The starting design is a 73-residue helical minibinder that lays its second and fourth helices across the β-strands of a bacterial homing endonuclease with a LAGLIDADG domain.

Target sequence: MEQGLLLGVLIGEGHFGGDGKQPHITVRMHTRHQRLFETLLRLCPESRLYGPYTHGGRNYFQWMVRGQALRESLVPLLDRLPLAETDDYVYERYTEMKRKYGL

Starting design: NLPAEALEARRRFPSDFPFVMDMFNAGIEDRGRPPTAADIEVLRRVMQRVLDSGGAMSHDAIQSAVERELAAQ

Co-folded model of the target and the binder:
């Protein structure tokens, strides 16, 4: 169940990217979703939760996994999940990130 | 040891200042060593842009600026 929750959140809200040297995966959602972010922190112990932030009248948290934590923890987990079977666009974004950063 | 521009951004744009600091510190943490003078200059320049924009920079633009400029160091 919890791995399916992670997959669903990343498909709906995940951003797969990086700074040119280190990859990162981020999720930004309104602060009203605090319990979900607490679950993401538990599922990915090396992740970081930033915020709350207010910008343009919007209140949000940013959850992020980057660098070594992403390489060693989250990527192996995601590779075992049925991302390719679930959403083509997010799978393409994920695999492009992996190719760019040698994951 | 914050640059003057960061102190001014903290005063004028208290919702943007912590975001800049958090993205800067996240990038520095990946390096496993303290920020250099060149890294602090990145922080100063991004804070100056926030000030010049009058708080109009999006948080996406701020994050991209911090990440790109730190990567260039």
């Amino acid at each position: 169940m919890e791995q399916g929750l992670l997959l669903g959140v990343l498909i709906g809200e995940g951003h797969f990217g990086g700074d040119g040297k280190q990859p990162h995966i981020t999720v930004r959602m309104h602060t009203r979703h605090q319990r979900l972010f607490e679950t993401l922190l538990r599922l990915c112990p090396e992740s970081r939760l930033y915020g709350p932030y207010t910008h343009g009248g919007r209140n949000y948290f940013q959850w992020m996994v980057r660098g070594q934590a992403l390489r060693e923890s989250l990527v192996p987990l995601l590779d075992r999940l049925p991302l390719a079977e679930t959403d083509d666009y997010v799978y393409e974004r994920y695999t492009e990130m992996k190719r760019k950063y040698g994951l | 040891n914050l640059p003057a521009e960061a102190l001014e951004a903290r005063r004028r744009f208290p919702s943007d200042f912590p975001f800049v600091m958090d993205m800067f510190n996240a990038g520095i943490e990946d390096r496993g060593r303290p920020p250099t003078a060149a890294d602090i200059e990145v922080l100063r320049r991004v804070m100056q842009r926030v000030l010049d924009s009058g708080g109009a920079m999006s948080h996406d633009a701020i994050q991209s600026a911090v990440e790109r400029e730190l990567a260039a160091q």

Helix 2 rests against the target's Tyr50 and Tyr53 and forms salt bridges with its Arg48 and Arg66. Helix 4 runs from the target's His55, past Arg28, to a loop carrying Asp19 and Lys21. All structures here are models, and every effect on binding comes from a calculation on the interface, with no experiment behind it. Each design is built on the running best, initially the starting design, and compared with it.

The first design is Asp30→Leu + Gln63→Arg. Binder Asp30 forms a salt bridge with target Arg66, and Gln63 hydrogen-bonds to target Arg28 and Gln62. Predicted affinity falls sharply. The binder can no longer be placed reliably, so its new contacts are unknown. Removing an acid and adding a base probably suits this arginine-rich surface poorly.

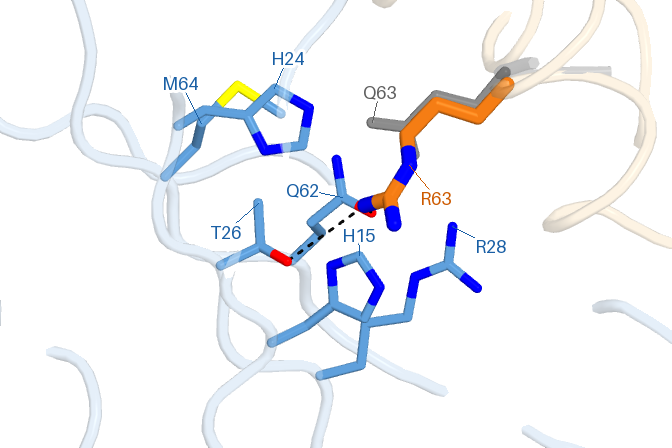
Gln63→Arg near target Arg28 and Gln62, with the old side chain gray, the new one orange and target residues blue. These views use one predicted model apiece and draw its polar contacts as dashes; the description keeps to bonds found in a majority of the models.

Next comes Asp16→Glu + His59→Gln. Both original residues hydrogen-bond to target His55, and His59 also bonds to target Tyr60 while packing against His55, Tyr53 and Tyr60. The result is expected to be a much weaker binder. Glu16 only grazes His55, and Gln59 keeps just the packing against it. The lost hydrogen bonds are a likely cause, though either substitution could be responsible.

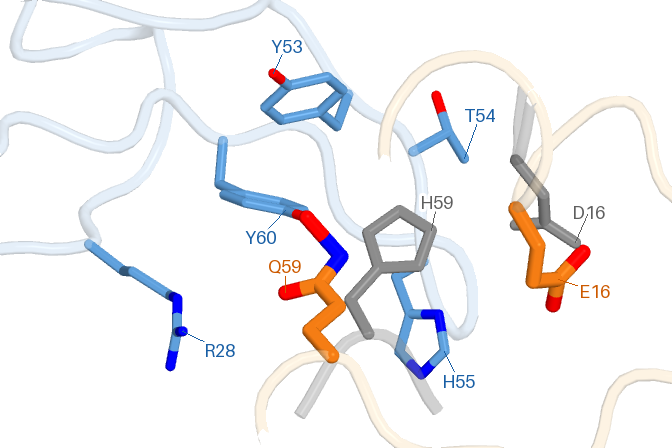
Asp16→Glu + His59→Gln beside target Tyr53, His55 and Tyr60.

Phe19→Ser + His59→Asn replaces two binder rings that both lie against target Tyr53. Predicted affinity drops steeply, and the model finds no dependable placement. Small polar side chains presumably cannot cover this aromatic patch as the rings do.

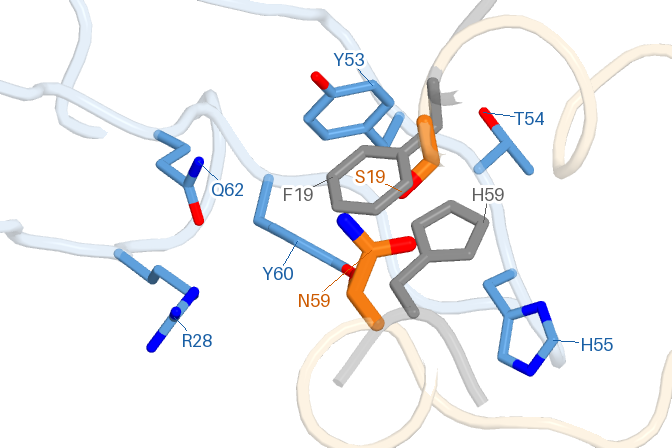
Phe19→Ser + His59→Asn near target Tyr53, His55 and Tyr60.

Glu67→Ala shortens a helix 4 side chain that packs against target Asp19. Predicted affinity rises, and this becomes the running best. Ala67 still touches Asp19, but without bringing one carboxylate up to another, which plausibly relieves repulsion. Elsewhere, binder Glu29 gains a salt bridge to target Arg66, while binder Met23 loses its packing on target Met64.

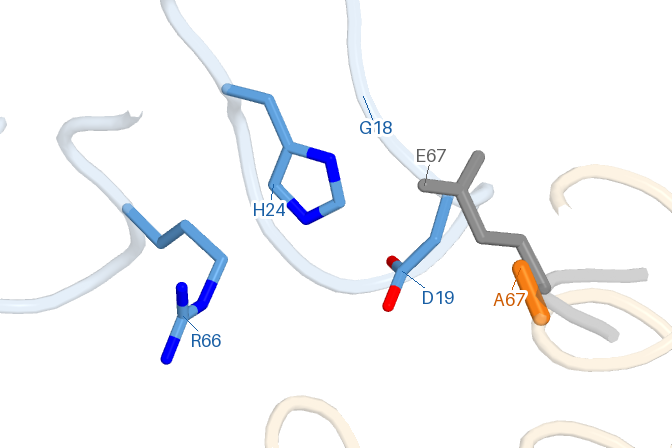
Glu67→Ala with target Asp19, His24 and Arg66.

Asp60→Glu lengthens the binder acid that pairs with target Arg28. Predicted affinity is essentially unchanged, so Asp60 stays. Glu60 keeps the salt bridge and adds some packing, suggesting that charge matters more here than exact length.

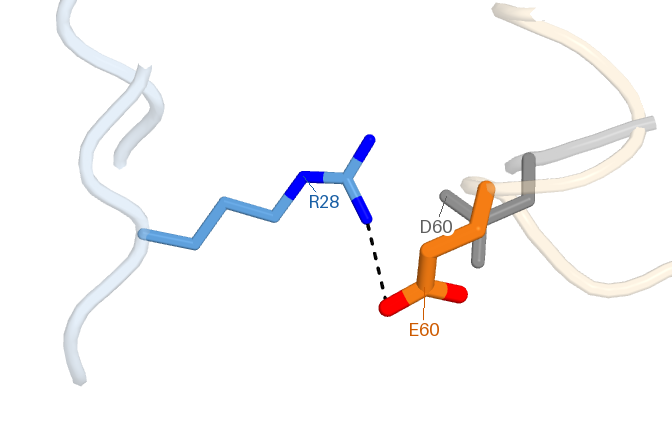
Asp60→Glu beside target Arg28.

In Met23→Ile, the outgoing methionine packs against target Tyr50. This design is expected to be a weaker binder. Ile23 loses Tyr50 and merely brushes target Gln62, probably because a shorter, β-branched side chain cannot follow the path of a flexible methionine.

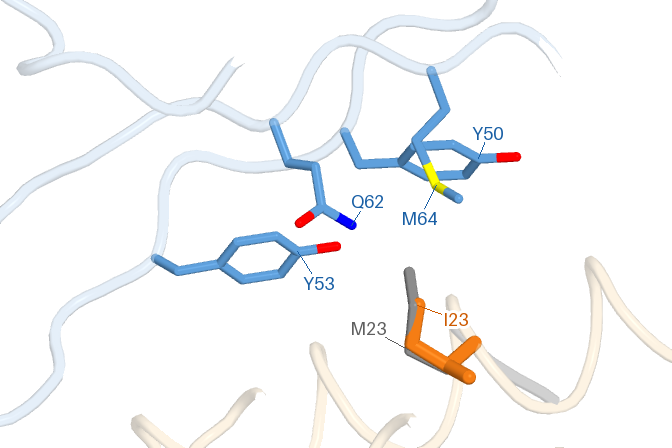
Met23→Ile among target Tyr50, Tyr53, Gln62 and Met64.

Ser58→Gln + Gln63→Arg alters a loop residue in faint contact with target His55, along with the glutamine that hydrogen-bonds to target Arg28. Predicted affinity falls. Gln58 remains as peripheral as the serine, whereas Arg63 bonds to target Gln62 but sets its positive charge near Arg28. Binder Arg31 also comes close to target Lys21, so repulsion is a reasonable explanation.

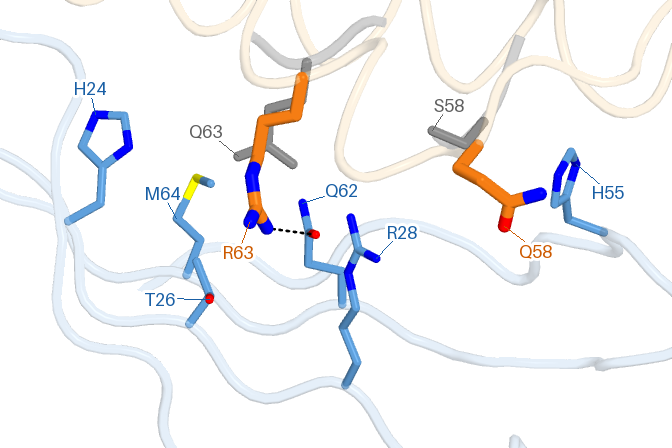
Ser58→Gln + Gln63→Arg near target Arg28, His55 and Gln62.

Gln63→Val changes the same hydrogen-bonding partner of target Arg28, this time alone. The loss in predicted affinity is large. Val63 scarcely reaches Arg28 and has no polar group to offer it. Binder Met23 regains its packing on target Met64, yet the glutamine's hydrogen bonding appears to be worth more.

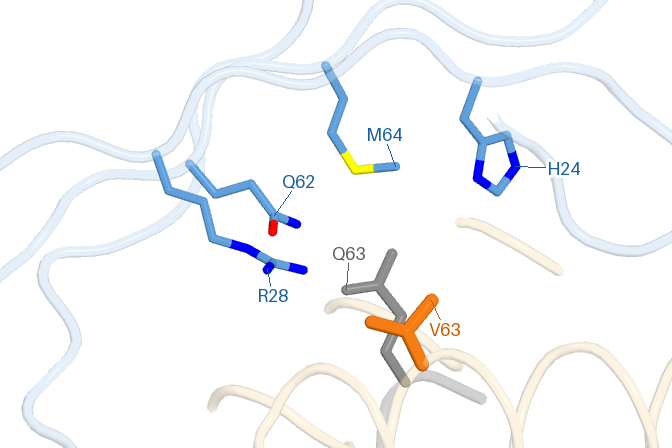
Gln63→Val with target His24, Arg28, Gln62 and Met64.

Met23→Ile + His59→Tyr changes the binder's contact with target Tyr50 and its hydrogen bonds to target His55 and Tyr60. A much weaker binder is expected. Ile23 again misses Tyr50, and Tyr59 packs against target Arg28, Tyr53 and His55 without either hydrogen bond. Contacts gained elsewhere, including a salt bridge from binder Arg31 to target Asp19, do not compensate. Since Ile23 alone costs less, the tyrosine probably adds to the damage, which suggests that an aromatic ring is not enough at position 59.

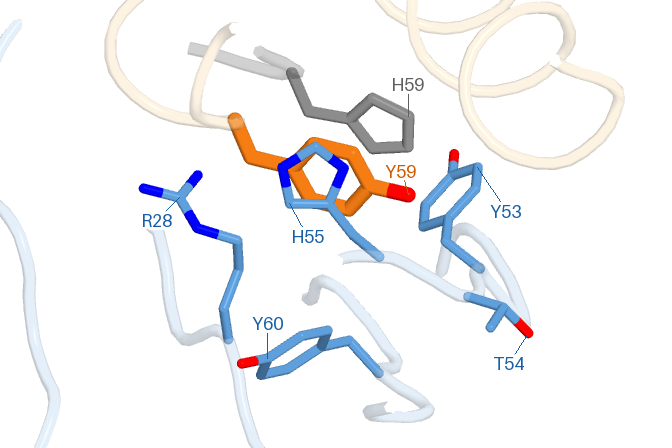
His59→Tyr near target Arg28, Tyr53, His55 and Tyr60.

With Pro18→Ile + Ala71→Tyr, the substitutions fall at the edges of the site. Binder Pro18 grazes target Tyr53, and Ala71 meets target Lys21 through packing and a backbone hydrogen bond. Predicted affinity holds about level, and neither is kept. Ile18 still only grazes Tyr53, while Tyr71 packs on target Gly20 and Lys21 without the hydrogen bond, perhaps an even trade.

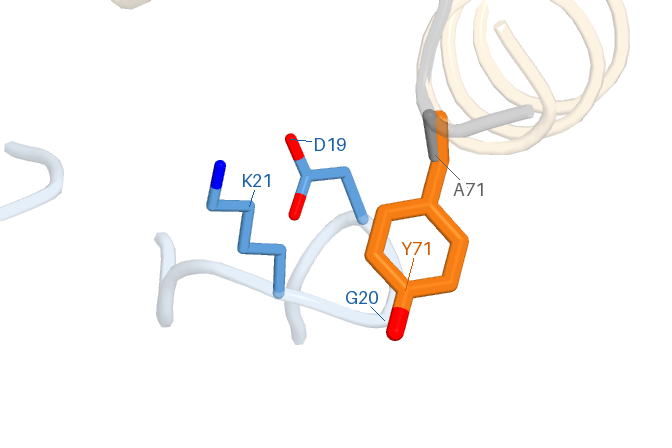
Ala71→Tyr beside target Asp19, Gly20 and Lys21.

Val42→Ile + Met57→Glu pairs a helix 3 position that has no lasting target contact with a loop position whose backbone hydrogen-bonds to target His55. Predicted affinity rises greatly, and both substitutions join Ala67 in the running best. Ile42 remains off the interface, Glu57 keeps the backbone bond, and binder Ala71 gains packing on target Asp19. These contacts do not explain so large a change. Better internal packing or a more suitable overall charge is possible, but neither substitution can be credited alone.

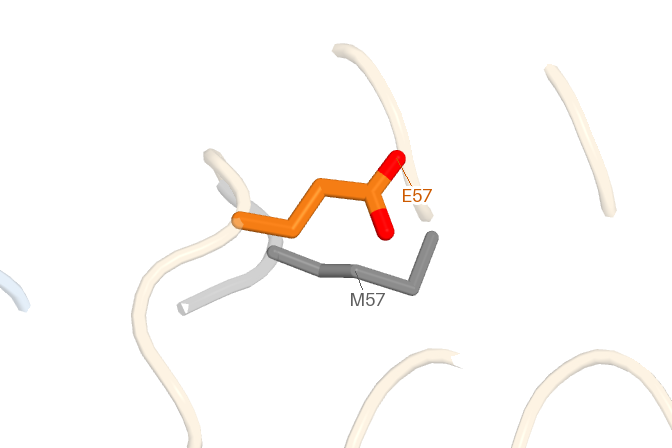
Met57→Glu, with no target residue close enough to be drawn.

Met23→Tyr + Ala26→Val enlarges two binder residues that pack against target Tyr50. Predicted affinity falls a long way. Tyr23 lies against target His24 instead, and Val26 touches target Tyr50, Met64 and Arg66. The added bulk seems to shift the binder: its Asp30 approaches the like-charged target Asp19, and its Gln63 and Ala71 lose hydrogen bonds to target Gln62 and Lys21, respectively.

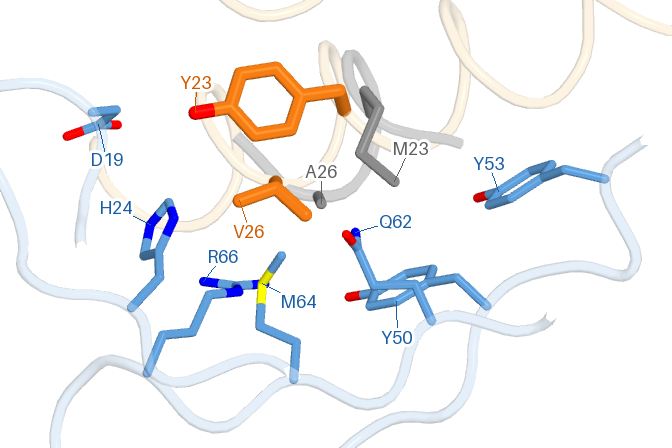
Met23→Tyr + Ala26→Val near target His24, Tyr50, Met64 and Arg66.

In Val66→Ile + Ala67→Glu, binder Val66 has no steady contact with the target, and Ala67 lightly touches target Asp19 and His24. The design is expected to be a weaker binder. Ile66 makes no lasting contact either. Glu67 hydrogen-bonds to His24 but once more presses an acid against Asp19, a likely penalty, and binder Ala71 loses its packing there.

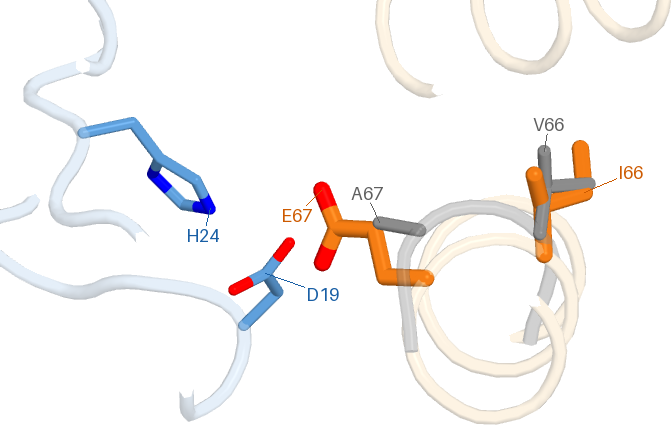
Val66→Ile + Ala67→Glu with target Asp19 and His24.

Ala67→Glu by itself replaces only that lightly touching alanine. Predicted affinity drops markedly. Glu67 again packs on target Asp19 and bonds to His24, and binder Asp30 now also sits near Asp19. The glutamate is therefore enough to cause a loss, probably through crowding of negative charges. Why the loss is smaller with Ile66 present is uncertain.

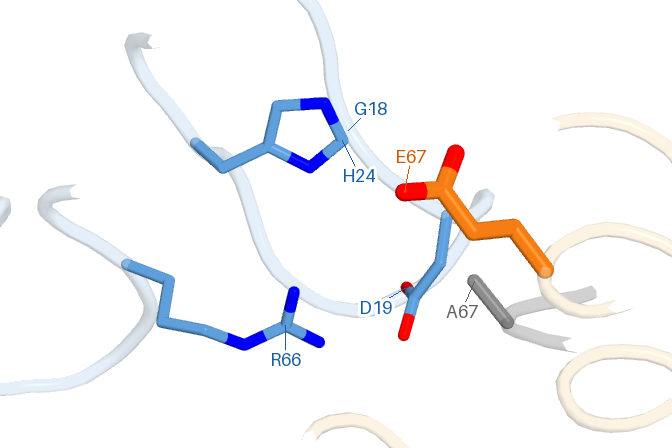
Ala67→Glu beside target Asp19, His24 and Arg66.

Pro18→Lys + Glu69→Leu replaces the proline that skims target Tyr53 and a glutamate with no stable target contact. Predicted affinity hardly moves, and the running best stands. Lys18 packs against target Gly51 and Tyr53, while Leu69 stays clear of the interface. Extra contact at this rim seems to count for little.

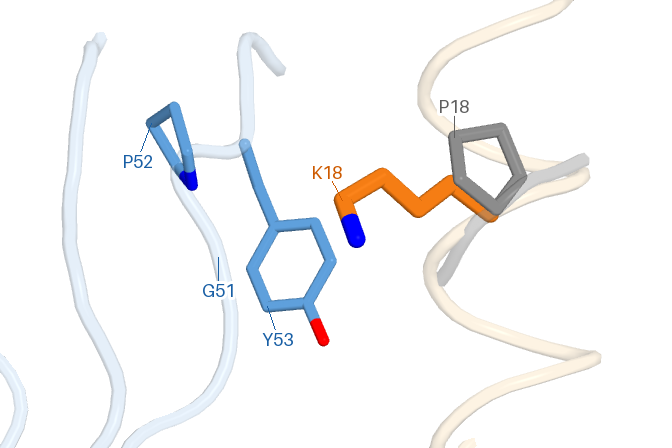
Pro18→Lys near target Gly51, Pro52 and Tyr53.

Asp16→Phe + Glu57→Ser involves two binder residues that hydrogen-bond to target His55, the second through its backbone. Predicted affinity stays about the same, so neither is adopted. Phe16 trades its hydrogen bond for packing on His55, and Ser57 preserves the backbone bond. Unless the two effects cancel, neither acidic side chain is essential, which also casts doubt on charge as the source of the gain with Ile42 and Glu57.

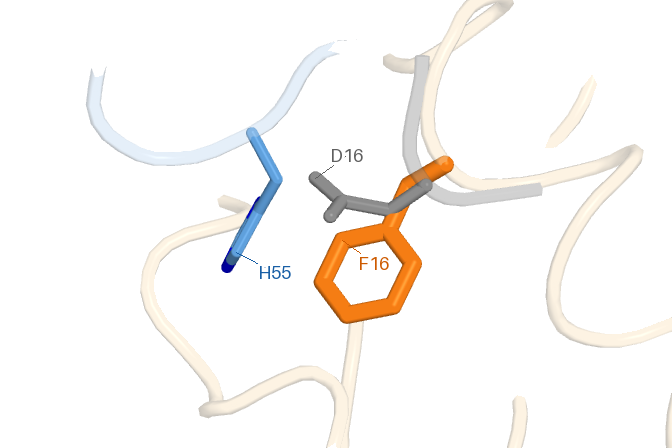
Asp16→Phe beside target His55.

Arg10→Gln removes a charge from helix 1, where the arginine has no persistent target contact. There is no appreciable change in predicted affinity, and Arg10 is retained. Gln10 makes no steady contact either, as befits a position outside the interface.

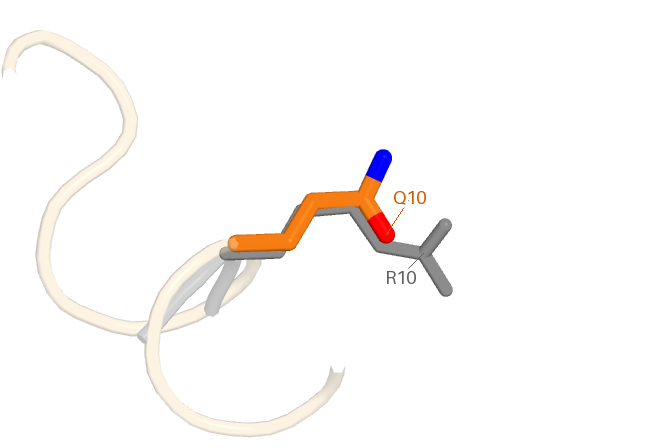
Arg10→Gln, with no target residue near enough to be shown.

Ala67→Glu + Glu69→Leu changes the alanine next to target Asp19 and His24, plus a glutamate away from the interface. The expectation is a much weaker binder. Glu67 forms a salt bridge with target Arg66 but still lies against Asp19, and Leu69 makes no steady contact. The binder's net charge is unchanged, so the trouble probably comes from where the acid sits.

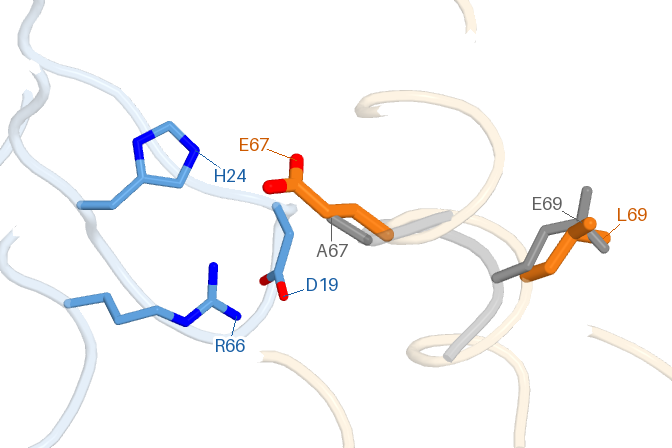
Ala67→Glu + Glu69→Leu with target Asp19, His24 and Arg66.

Ala26→Gly + Gln63→Leu removes a methyl group that packs on target Tyr50 and an amide that hydrogen-bonds to target Arg28 and Gln62. Predicted affinity falls heavily. Gly26 makes a backbone hydrogen bond to target Arg66 but loses Tyr50, and Leu63 packs on target Met64 in place of both polar contacts. This resembles the result with Val63, although glycine may also loosen helix 2.

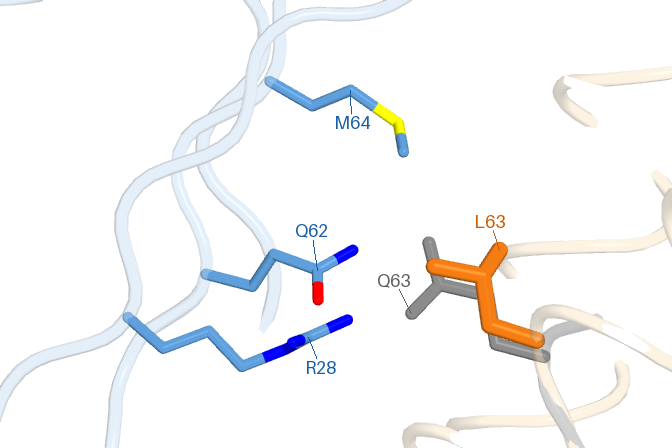
Gln63→Leu near target Arg28, Gln62 and Met64.

The best design overall carries Val42→Ile + Met57→Glu + Glu67→Ala. It is expected to be a much stronger binder than the starting design, and its interface is modelled with confidence.

Final design: NLPAEALEARRRFPSDFPFVMDMFNAGIEDRGRPPTAADIEILRRVMQRVLDSGGAESHDAIQSAVARELAAQ

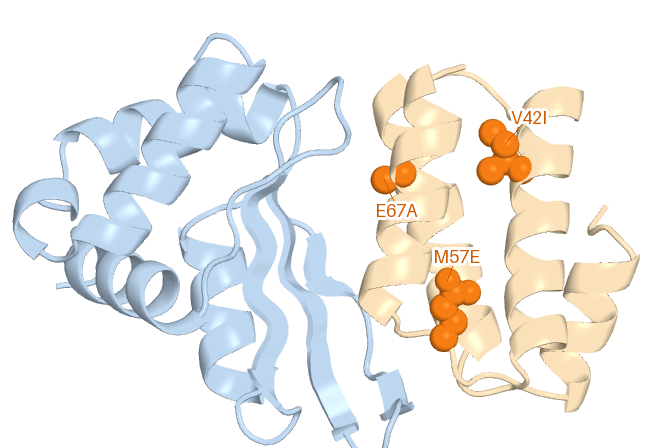
The whole final complex, with the target pale blue, the binder pale orange and side chains that differ from the start as orange spheres.

Against this target, the predictions favor a binder that keeps two polar side chains on helix 4: histidine at 59, bonding to target His55 and Tyr60, and glutamine at 63, bonding to target Arg28 and Gln62. Every design that replaces either loses predicted affinity, though His59 is only ever changed alongside another residue. On helix 2, the favored arrangement covers target Tyr50 and Tyr53 with Phe19, Asp22, a flexible Met23 and a small Ala26. Acids face the target's arginines, with Glu29 and Asp30 toward Arg48 and Arg66, and either aspartate or glutamate at 60 toward Arg28.

The predictions also favor alanine at binder position 67 and the pairing of Ile42 with Glu57, although the side chain at 57 appears replaceable as long as its backbone reaches target His55. Binder positions 10, 16, 18, 69 and 71 look tolerant. What the models disfavor is an acid against target Asp19, a positive charge beside target Arg28, a hydrophobic residue at binder position 63, and branching or added bulk where binder positions 23 and 26 meet target Tyr50.